User: The target is a GCN5 family acetyltransferase from Novimethylophilus kurashikiensis, possibly just one domain of it: MQAEDHASLMELWRASEGVILRESDTPDAMARFLARNLDTSWVALHDNAMVGSIMAGQDGWRGYLYHVAVHPDWRRQGIGTQLVEKAVAAIQSRGIPRIHCLVKHDNADAQAFWLKHGFTRRDDVVDFAL

The starting nanobody is: QVQLVETGGGLVQTGGSLRLSCKASGRIDDRYAMGWFRQAPGKERDFVAKIRWGDGYTTYADSVKGRFTISRDNASNMVYLLMNNLKPEDTAVYYCAASELEIVRAGMGGSPTYWGQGTQVTVSS

The two are predicted to dock like this:
Amino acid sequence: MQAEDHASLMELWRASEGVILRESDTPDAMARFLARNLDTSWVALHDNAMVGSIMAGQDGWRGYLYHVAVHPDWRRQGIGTQLVEKAVAAIQSRGIPRIHCLVKHDNADAQAFWLKHGFTRRDDVVDFAL
Amino acid sequence: QVQLVETGGGLVQTGGSLRLSCKASGRIDDRYAMGWFRQAPGKERDFVAKIRWGDGYTTYADSVKGRFTISRDNASNMVYLLMNNLKPEDTAVYYCAASELEIVRAGMGGSPTYWGQGTQVTVSS
């Protein structure tokens, strides 16, 4: 992955209200993630400009979807759905049935999107982070 | 595969108008954008205008805003460029272009842009 690609992804993510950006989302961290997860991560391109992304990975037991974003000028054309479908299929082809994502509690639109795609909200666990 | 054929070029005096037409053969759907680029002698190909096929959203280069209008006719697979108030610096070969939005694995490039053969526009003093 080239530095130009990282800058394009960061620009897309900052323009996307539902993307959770952490202080740990550095160029080096993105490069490490993609080096491990190129086979499960997808982008939408138009004239070589990035207009959508999904960063997807798996640890052999569960899959995880991060940074699902579609550029505002390209929304309502099914791009987000296709990105999710590609990532889910790629993870499932590795024999991994459970796939997770995190959504901000006050982001009703993102929650509706995931419910539409067959994800269910979990209320039986609490996330603890170091 | 998309093939593009431009027509409507020619010689015109400063201040005049021309309309370029581009016929696309092949399937054009809502994920395509079509547009125009131009190349003056000894220069690189420059963006002029584009239109998204699905919703008609248009974008123009600053140098042509207010003078040029891009439009489309979905039924006939046609894209038009109406050029008003032409100047000598608009002299160039004008190329029709089309590109499709694609979803690919991270790190891969997309499909190439499809180009027509070009049509000459010459604006005389």

Where does it sit?

Expert: Its CDR3 loop runs along the target's strand from Ser41 to His46, pairing backbone to backbone. CDR1 reaches the helix carrying target Gln82, and CDR2 meets the loop carrying Asp73 and Trp74. Numbering is sequential along each chain, not by an antibody scheme. All structures and effects on binding here are computed, so they are plausible estimates rather than measurements.

User: The first step is Ala106→Leu in CDR3. The alanine rests on target Ser41, and their backbones share a hydrogen bond. What happens?

Expert: Predicted binding is about the same. Leucine keeps the Ser41 contacts and adds target Asp5, Leu9, Leu34, Val43 and Met55, yet the extra packing brings no clear gain. The starting design remains the template, the best so far, on which each step builds.

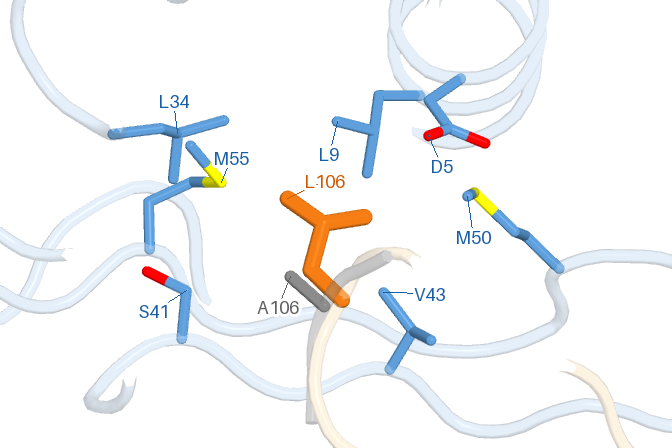
Ala106→Leu near target Leu9, Leu34 and Met55, with the old side chain gray, the new one orange and target residues blue. In every panel, a dashed line is a polar contact in that particular model; the text goes by what most predictions agree on, which may be fewer bonds.

User: What about Arg31→Ile in CDR1, where the arginine hydrogen-bonds to target Gln82?

Expert: That is expected to hurt, and it is dropped. The variant has no reliable placement on the target. Isoleucine is short and nonpolar, so it presumably cannot replace that bond.

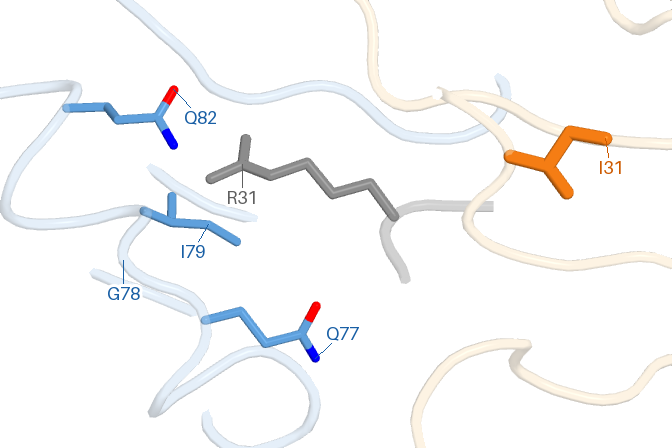
Arg31→Ile laid onto the earlier pose, near target Gln77 and Gln82.

User: Leu101 in CDR3 sits among target His46, Val51, Trp74 and Ile79. How does Leu101→Phe fare?

Expert: It is predicted to bind more weakly, so leucine stays. The pose becomes uncertain, perhaps because a rigid aromatic ring is too bulky for this largely hydrophobic pocket.

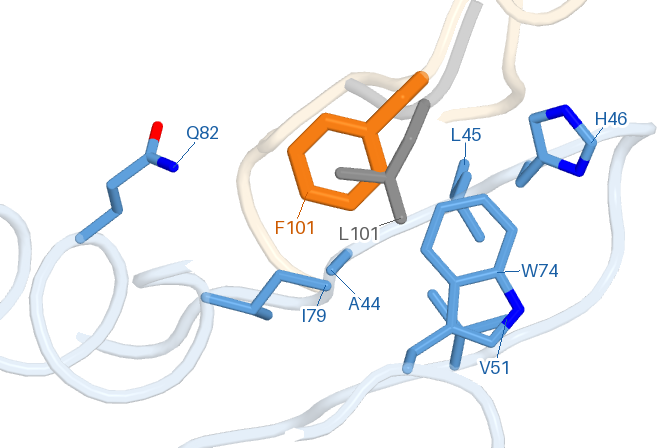
Ile79, Trp74, Val51 and His46 of the target around Leu101→Phe.

User: And Ile103→Leu? The isoleucine lies against target Trp42, Ala44 and Gln82.

Expert: The predicted effect is negative, with no dependable pose, and the template stands. The two residues are the same size, so shape probably matters: isoleucine branches next to the backbone, which suits an extended strand.

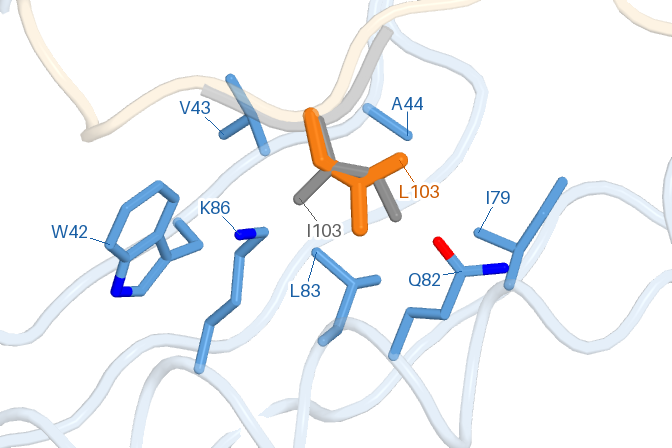
Ile103→Leu beside target Trp42, Ala44 and Gln82.

User: Next is Glu100→Arg, at a CDR3 position that only grazes target Leu45 and His46.

Expert: This is expected to help, and it enters the template. Arginine makes just as little contact, so packing doesn't explain the gain. Positive charge may be more welcome than negative in the neighborhood of target Asp47.

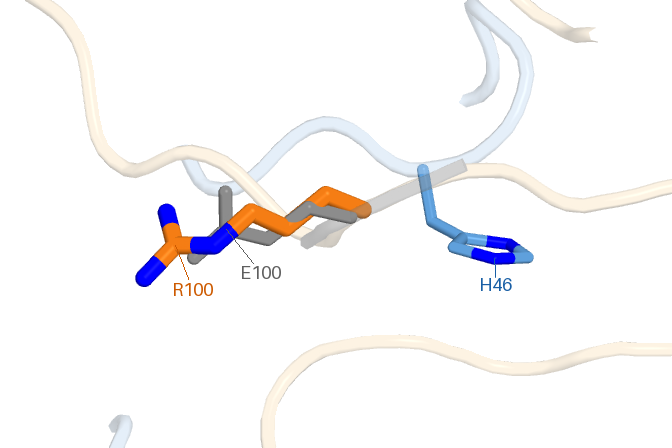
Glu100→Arg near target His46.

User: Binder Ser99 now nestles against target His46 and Asp47, hydrogen-bonding to His46 through its own backbone and also to the backbone of Asp47. What does Ser99→Glu do?

Expert: The variant is predicted to bind more weakly and is set aside. Glutamate keeps the packing and the His46 bond, but loses the Asp47 bond and brings its negative charge close to that aspartate. Repulsion is a likely cause.

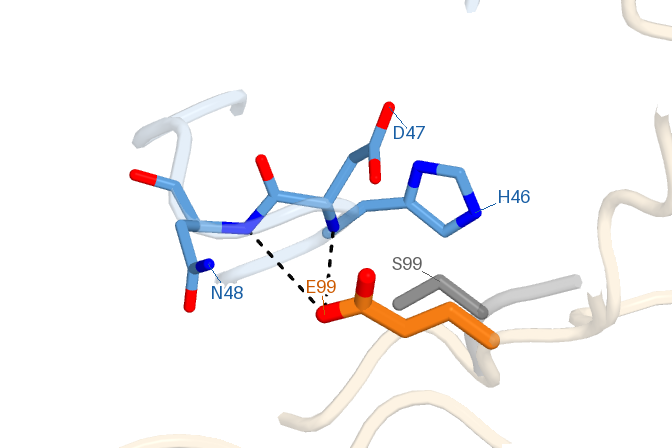
Ser99→Glu next to target His46 and Asp47.

User: How about Ile103→Leu + Gly110→Phe? In this template, Ile103 contacts target Ala44, Gln82 and Lys86, while Gly110 brushes Leu45 and Asn48.

Expert: The predicted effect is strongly negative, and neither is kept. No trustworthy pose emerges. Leu103 was already unfavorable in the starting design, and a large ring replacing glycine may strain the loop, but its share can't be separated.

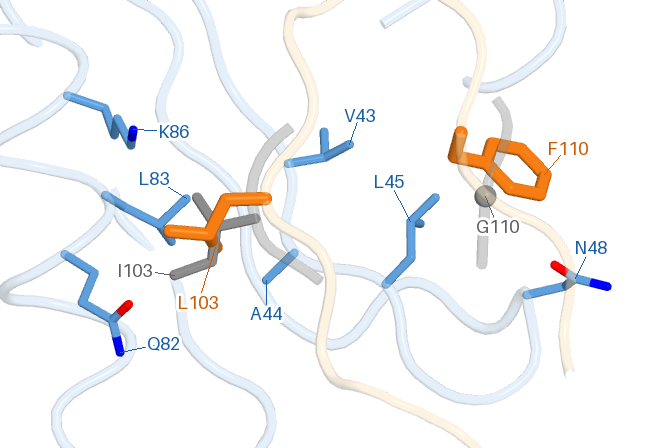
Ile103→Leu + Gly110→Phe with target Ala44, Leu45, Asn48 and Gln82.

User: Ala106 still has its packing and backbone bond with target Ser41. What comes of Ala106→Lys?

Expert: Lysine is expected to hurt, so it is passed over. The complex can't be placed with confidence. A charged tip is probably a poor match for the nonpolar target residues nearby, such as Leu34 and Val43.

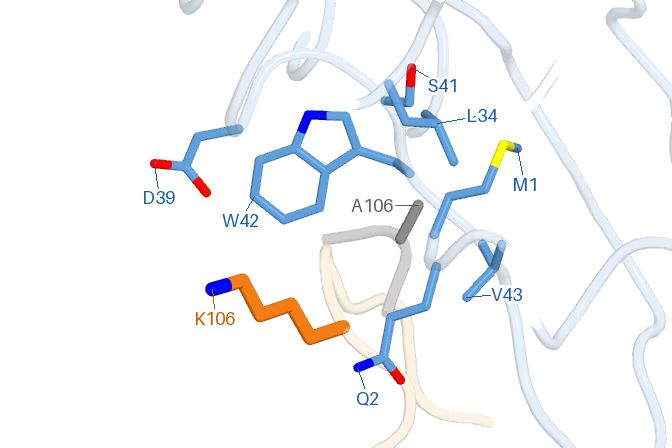
Ala106→Lys near target Leu34, Ser41 and Val43.

User: And Ala106→Leu, from those same Ser41 contacts, now that the template carries Arg100?

Expert: This time the design is predicted to bind more tightly, and it becomes the template. Leucine retains the Ser41 contacts and reaches target Leu9, Leu34, Val43 and Met55, plausibly burying a hydrophobic patch. The contacts resemble those in the first step, apart from the absence of Asp5, so why it pays only here is unclear. A substitution's value can depend on the surrounding sequence.

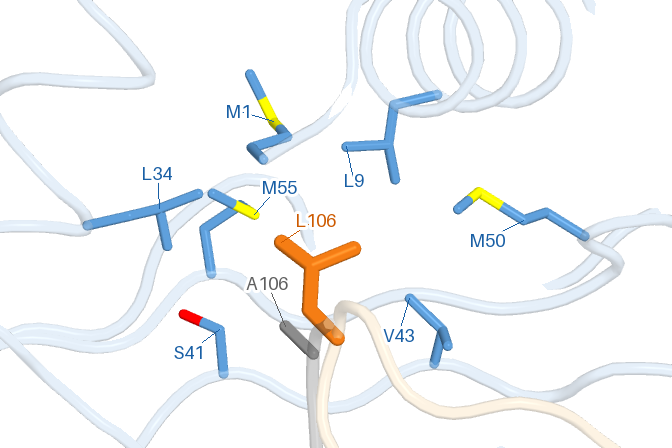
Ala106→Leu among target Leu9, Leu34, Val43 and Met55.

User: Binder Val104 pairs its backbone with target Val43 and leans on Leu45. What is the effect of Val104→Gly?

Expert: It is expected to hurt badly, and valine stays. The prediction no longer settles on a pose. Glycine could still form backbone bonds, but it has no side chain to cover Leu45, and its flexibility probably loosens the strand pairing.

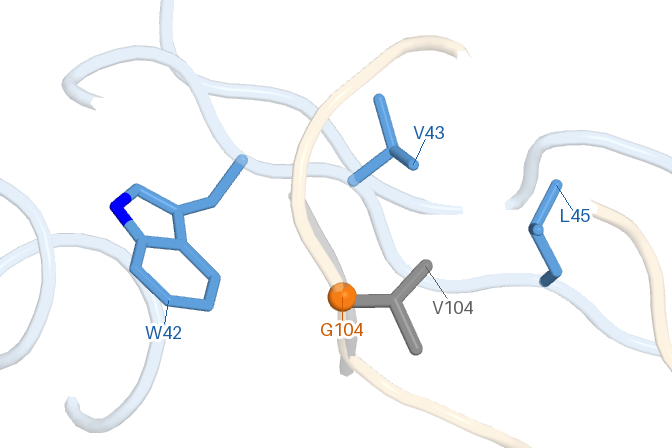
Val104→Gly beside target Trp42, Val43 and Leu45.

User: Then comes Arg31→Ile + Arg52→Ser. Arg31 now hydrogen-bonds to target Gln82 and the Gln77 backbone. Arg52, in CDR2, bonds to the Asp73 backbone and lies against Trp74 and Gln77.

Expert: The pair is predicted to bind far more weakly and is discarded. Its position on the target is uncertain. Losing both long hydrogen-bond donors probably releases this side of the interface, though the serine's own contribution isn't isolated.

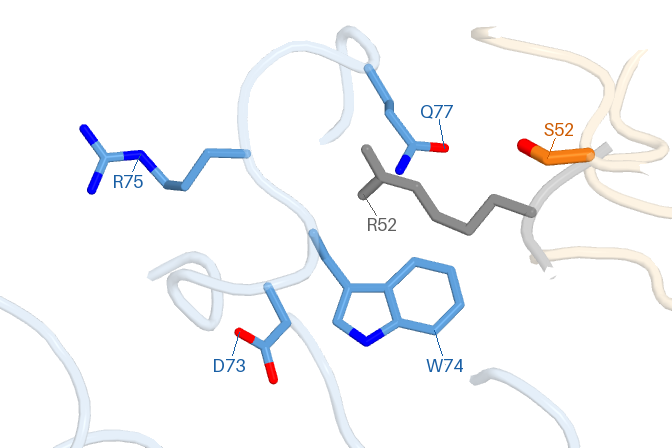
Arg52→Ser, one of the two substitutions, near target Asp73, Trp74 and Gln77.

User: What of Ser111→Gly, at a CDR3 position with no lasting target contact?

Expert: Predicted binding is essentially unchanged, as is the template. Glycine makes no stable contact either, so the serine side chain seems dispensable.

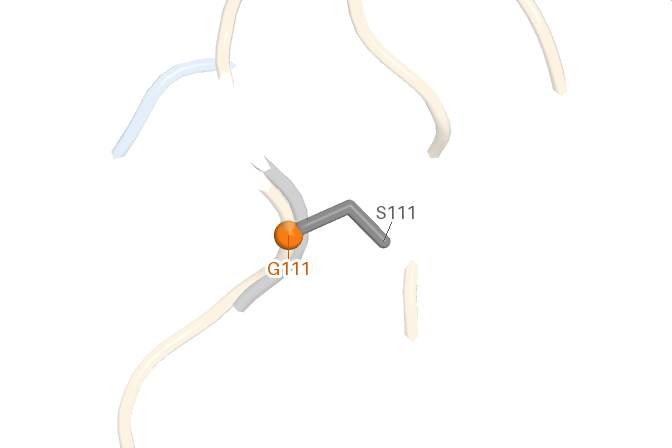
Ser111→Gly, with no target residue close enough to draw.

User: How does Arg52→Gln do, given the arginine's contacts with target Asp73, Trp74 and Gln77?

Expert: The predicted effect is negative, so arginine remains. Glutamine loses steady contact with the target, and the interface shifts. Binder Arg31 loses its bond to target Gln77 and binder Tyr57 its packing on Asp73, while new contacts appear, including binder Ile103 with target Leu83. Arginine's reach and flat, charged end seem important for holding the Trp74 loop.

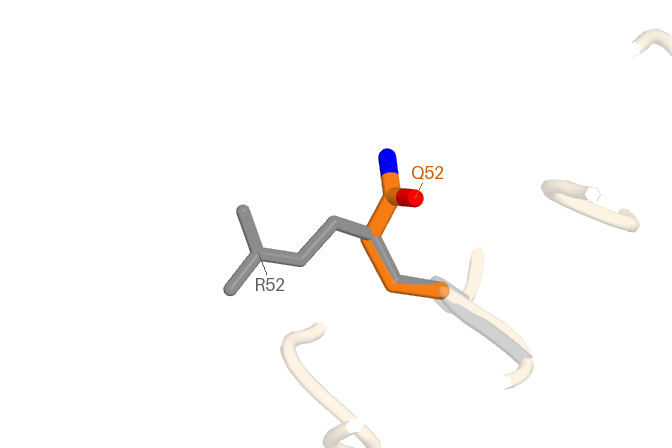
Arg52→Gln, with the old binder laid onto the new pose and no target residue close enough to draw.

User: Consider Gly109→Lys + Ser111→Gly in CDR3. Gly109 only skims target Leu45, and Ser111 has no steady partner.

Expert: Together they are expected to help, and both join the template. Lys109 still only skims Leu45 and Gly111 stays clear of the target, so contacts don't explain it. Since Ser111→Gly alone was neutral, the lysine is the likelier source, alone or in combination, perhaps through charge or loop shape.

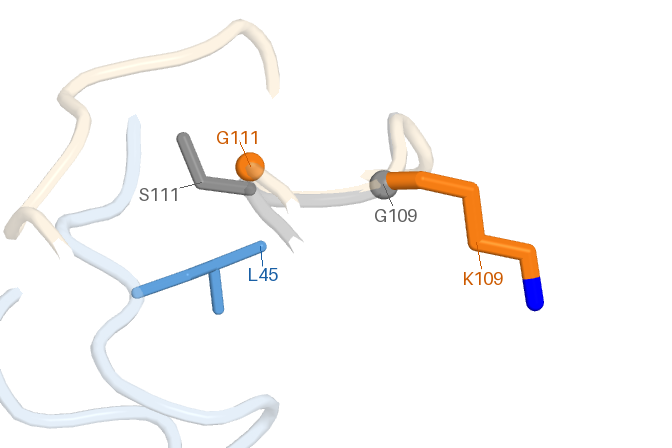
Gly109→Lys + Ser111→Gly near target Leu45.

User: In CDR2, Lys50 makes only glancing contact with target Trp74. What about Lys50→Arg?

Expert: The result is predicted to bind more tightly and is carried forward. Arginine now packs against Trp74. It keeps the positive charge, and its flat guanidinium group probably fits the aromatic ring better than lysine's tip does.

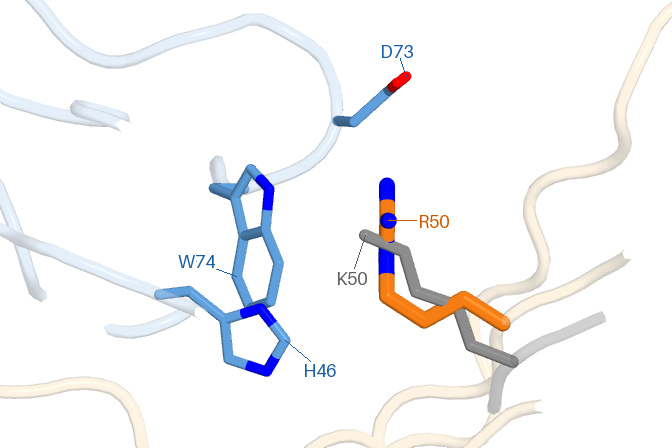
Lys50→Arg with target His46, Asp73 and Trp74.

User: Ser99 still packs and hydrogen-bonds with target His46 and Asp47. How does Ser99→Asp turn out?

Expert: Its predicted effect is strongly negative, and serine stays. Aspartate keeps both hydrogen bonds but, like glutamate, puts negative charge beside Asp47. Binder Ala33 and Arg50 also come off target Trp74, and Arg52 loses a bond to the backbone of target Arg75. Repulsion may be disturbing the wider fit.

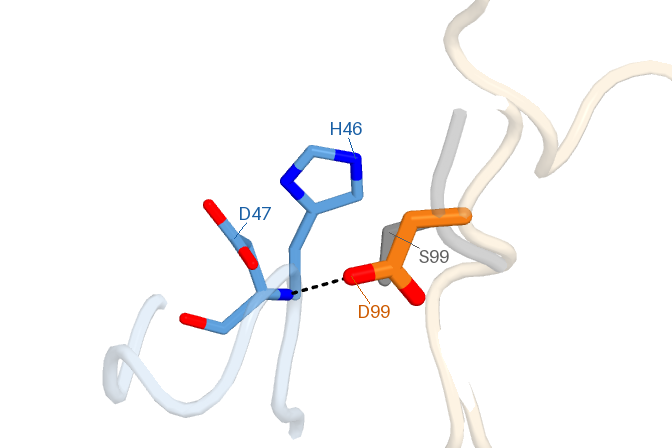
Ser99→Asp beside target His46 and Asp47.

User: And Arg100→Gly, where the arginine has only faint contact with target Leu45 and His46?

Expert: That variant is predicted to bind much more weakly, so it is left behind. Glycine grazes the same residues plus Asp47, but the same Trp74 and Arg75 contacts disappear as in the previous step. Arg100 may contribute favorable charge and steady the loop, despite touching so little.

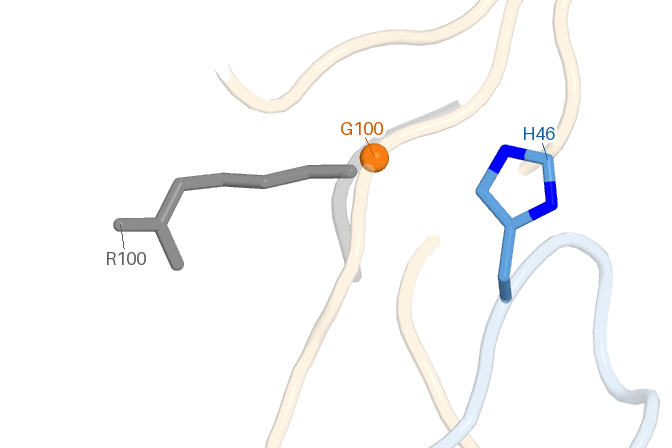
Arg100→Gly near target His46.

User: Asp30 in CDR1 just brushes target Gln77. What does Asp30→Thr do?

Expert: It makes no appreciable predicted difference, and the template keeps aspartate. Threonine is equally peripheral, so removing this negative charge seems to matter little.

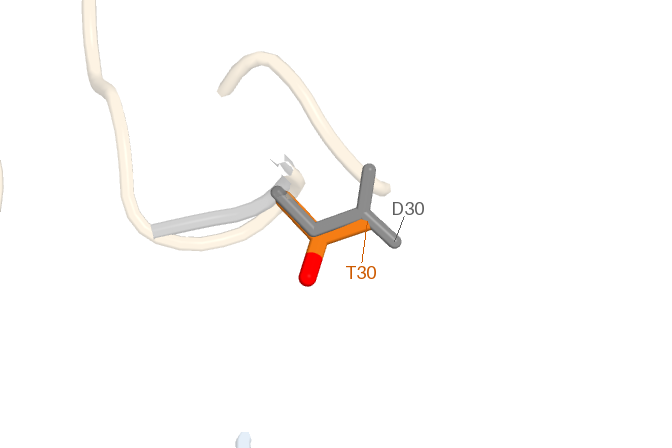
Asp30→Thr, with no target residue close enough to draw.

User: Which design is best overall?

Expert: The one carrying Lys50→Arg + Glu100→Arg + Ala106→Leu + Gly109→Lys + Ser111→Gly. It is predicted to bind far more tightly than the start, with a confidently modelled interface.

Its sequence is: QVQLVETGGGLVQTGGSLRLSCKASGRIDDRYAMGWFRQAPGKERDFVARIRWGDGYTTYADSVKGRFTISRDNASNMVYLLMNNLKPEDTAVYYCAASRLEIVRLGMKGGPTYWGQGTQVTVSS

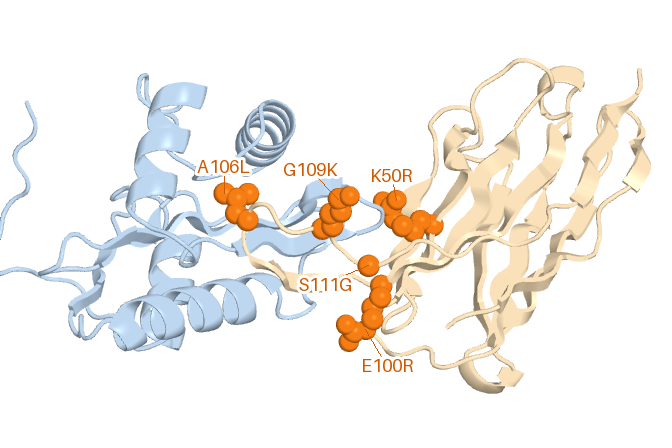
The final complex, with the target pale blue, the binder pale orange and side chains that differ from the start as orange spheres.

User: So what does this target want from a binder?

Expert: The predictions favor a CDR3 whose residues 102, 104 and 106 pair backbones with target Leu45, Val43 and Ser41. Along it, they favor well-fitted aliphatic side chains: Leu101 between target His46, Trp74 and Ile79, Ile103 on Ala44 and Gln82, Val104 over Leu45 and, in the later templates, Leu106 in the patch around Leu9, Leu34 and Met55.

Beside that strand, they favor arginines at binder positions 31, 50 and 52, meeting target Gln82, Trp74 and the neighboring loop backbone. A small, neutral serine suits position 99, and positive charge appears useful at 100 and possibly 109.

They disfavor acidic side chains close to target Asp47, shorter replacements for Arg31 or Arg52, glycine at 100 or 104, lysine at 106, and even the seemingly mild swaps to phenylalanine at 101 or leucine at 103.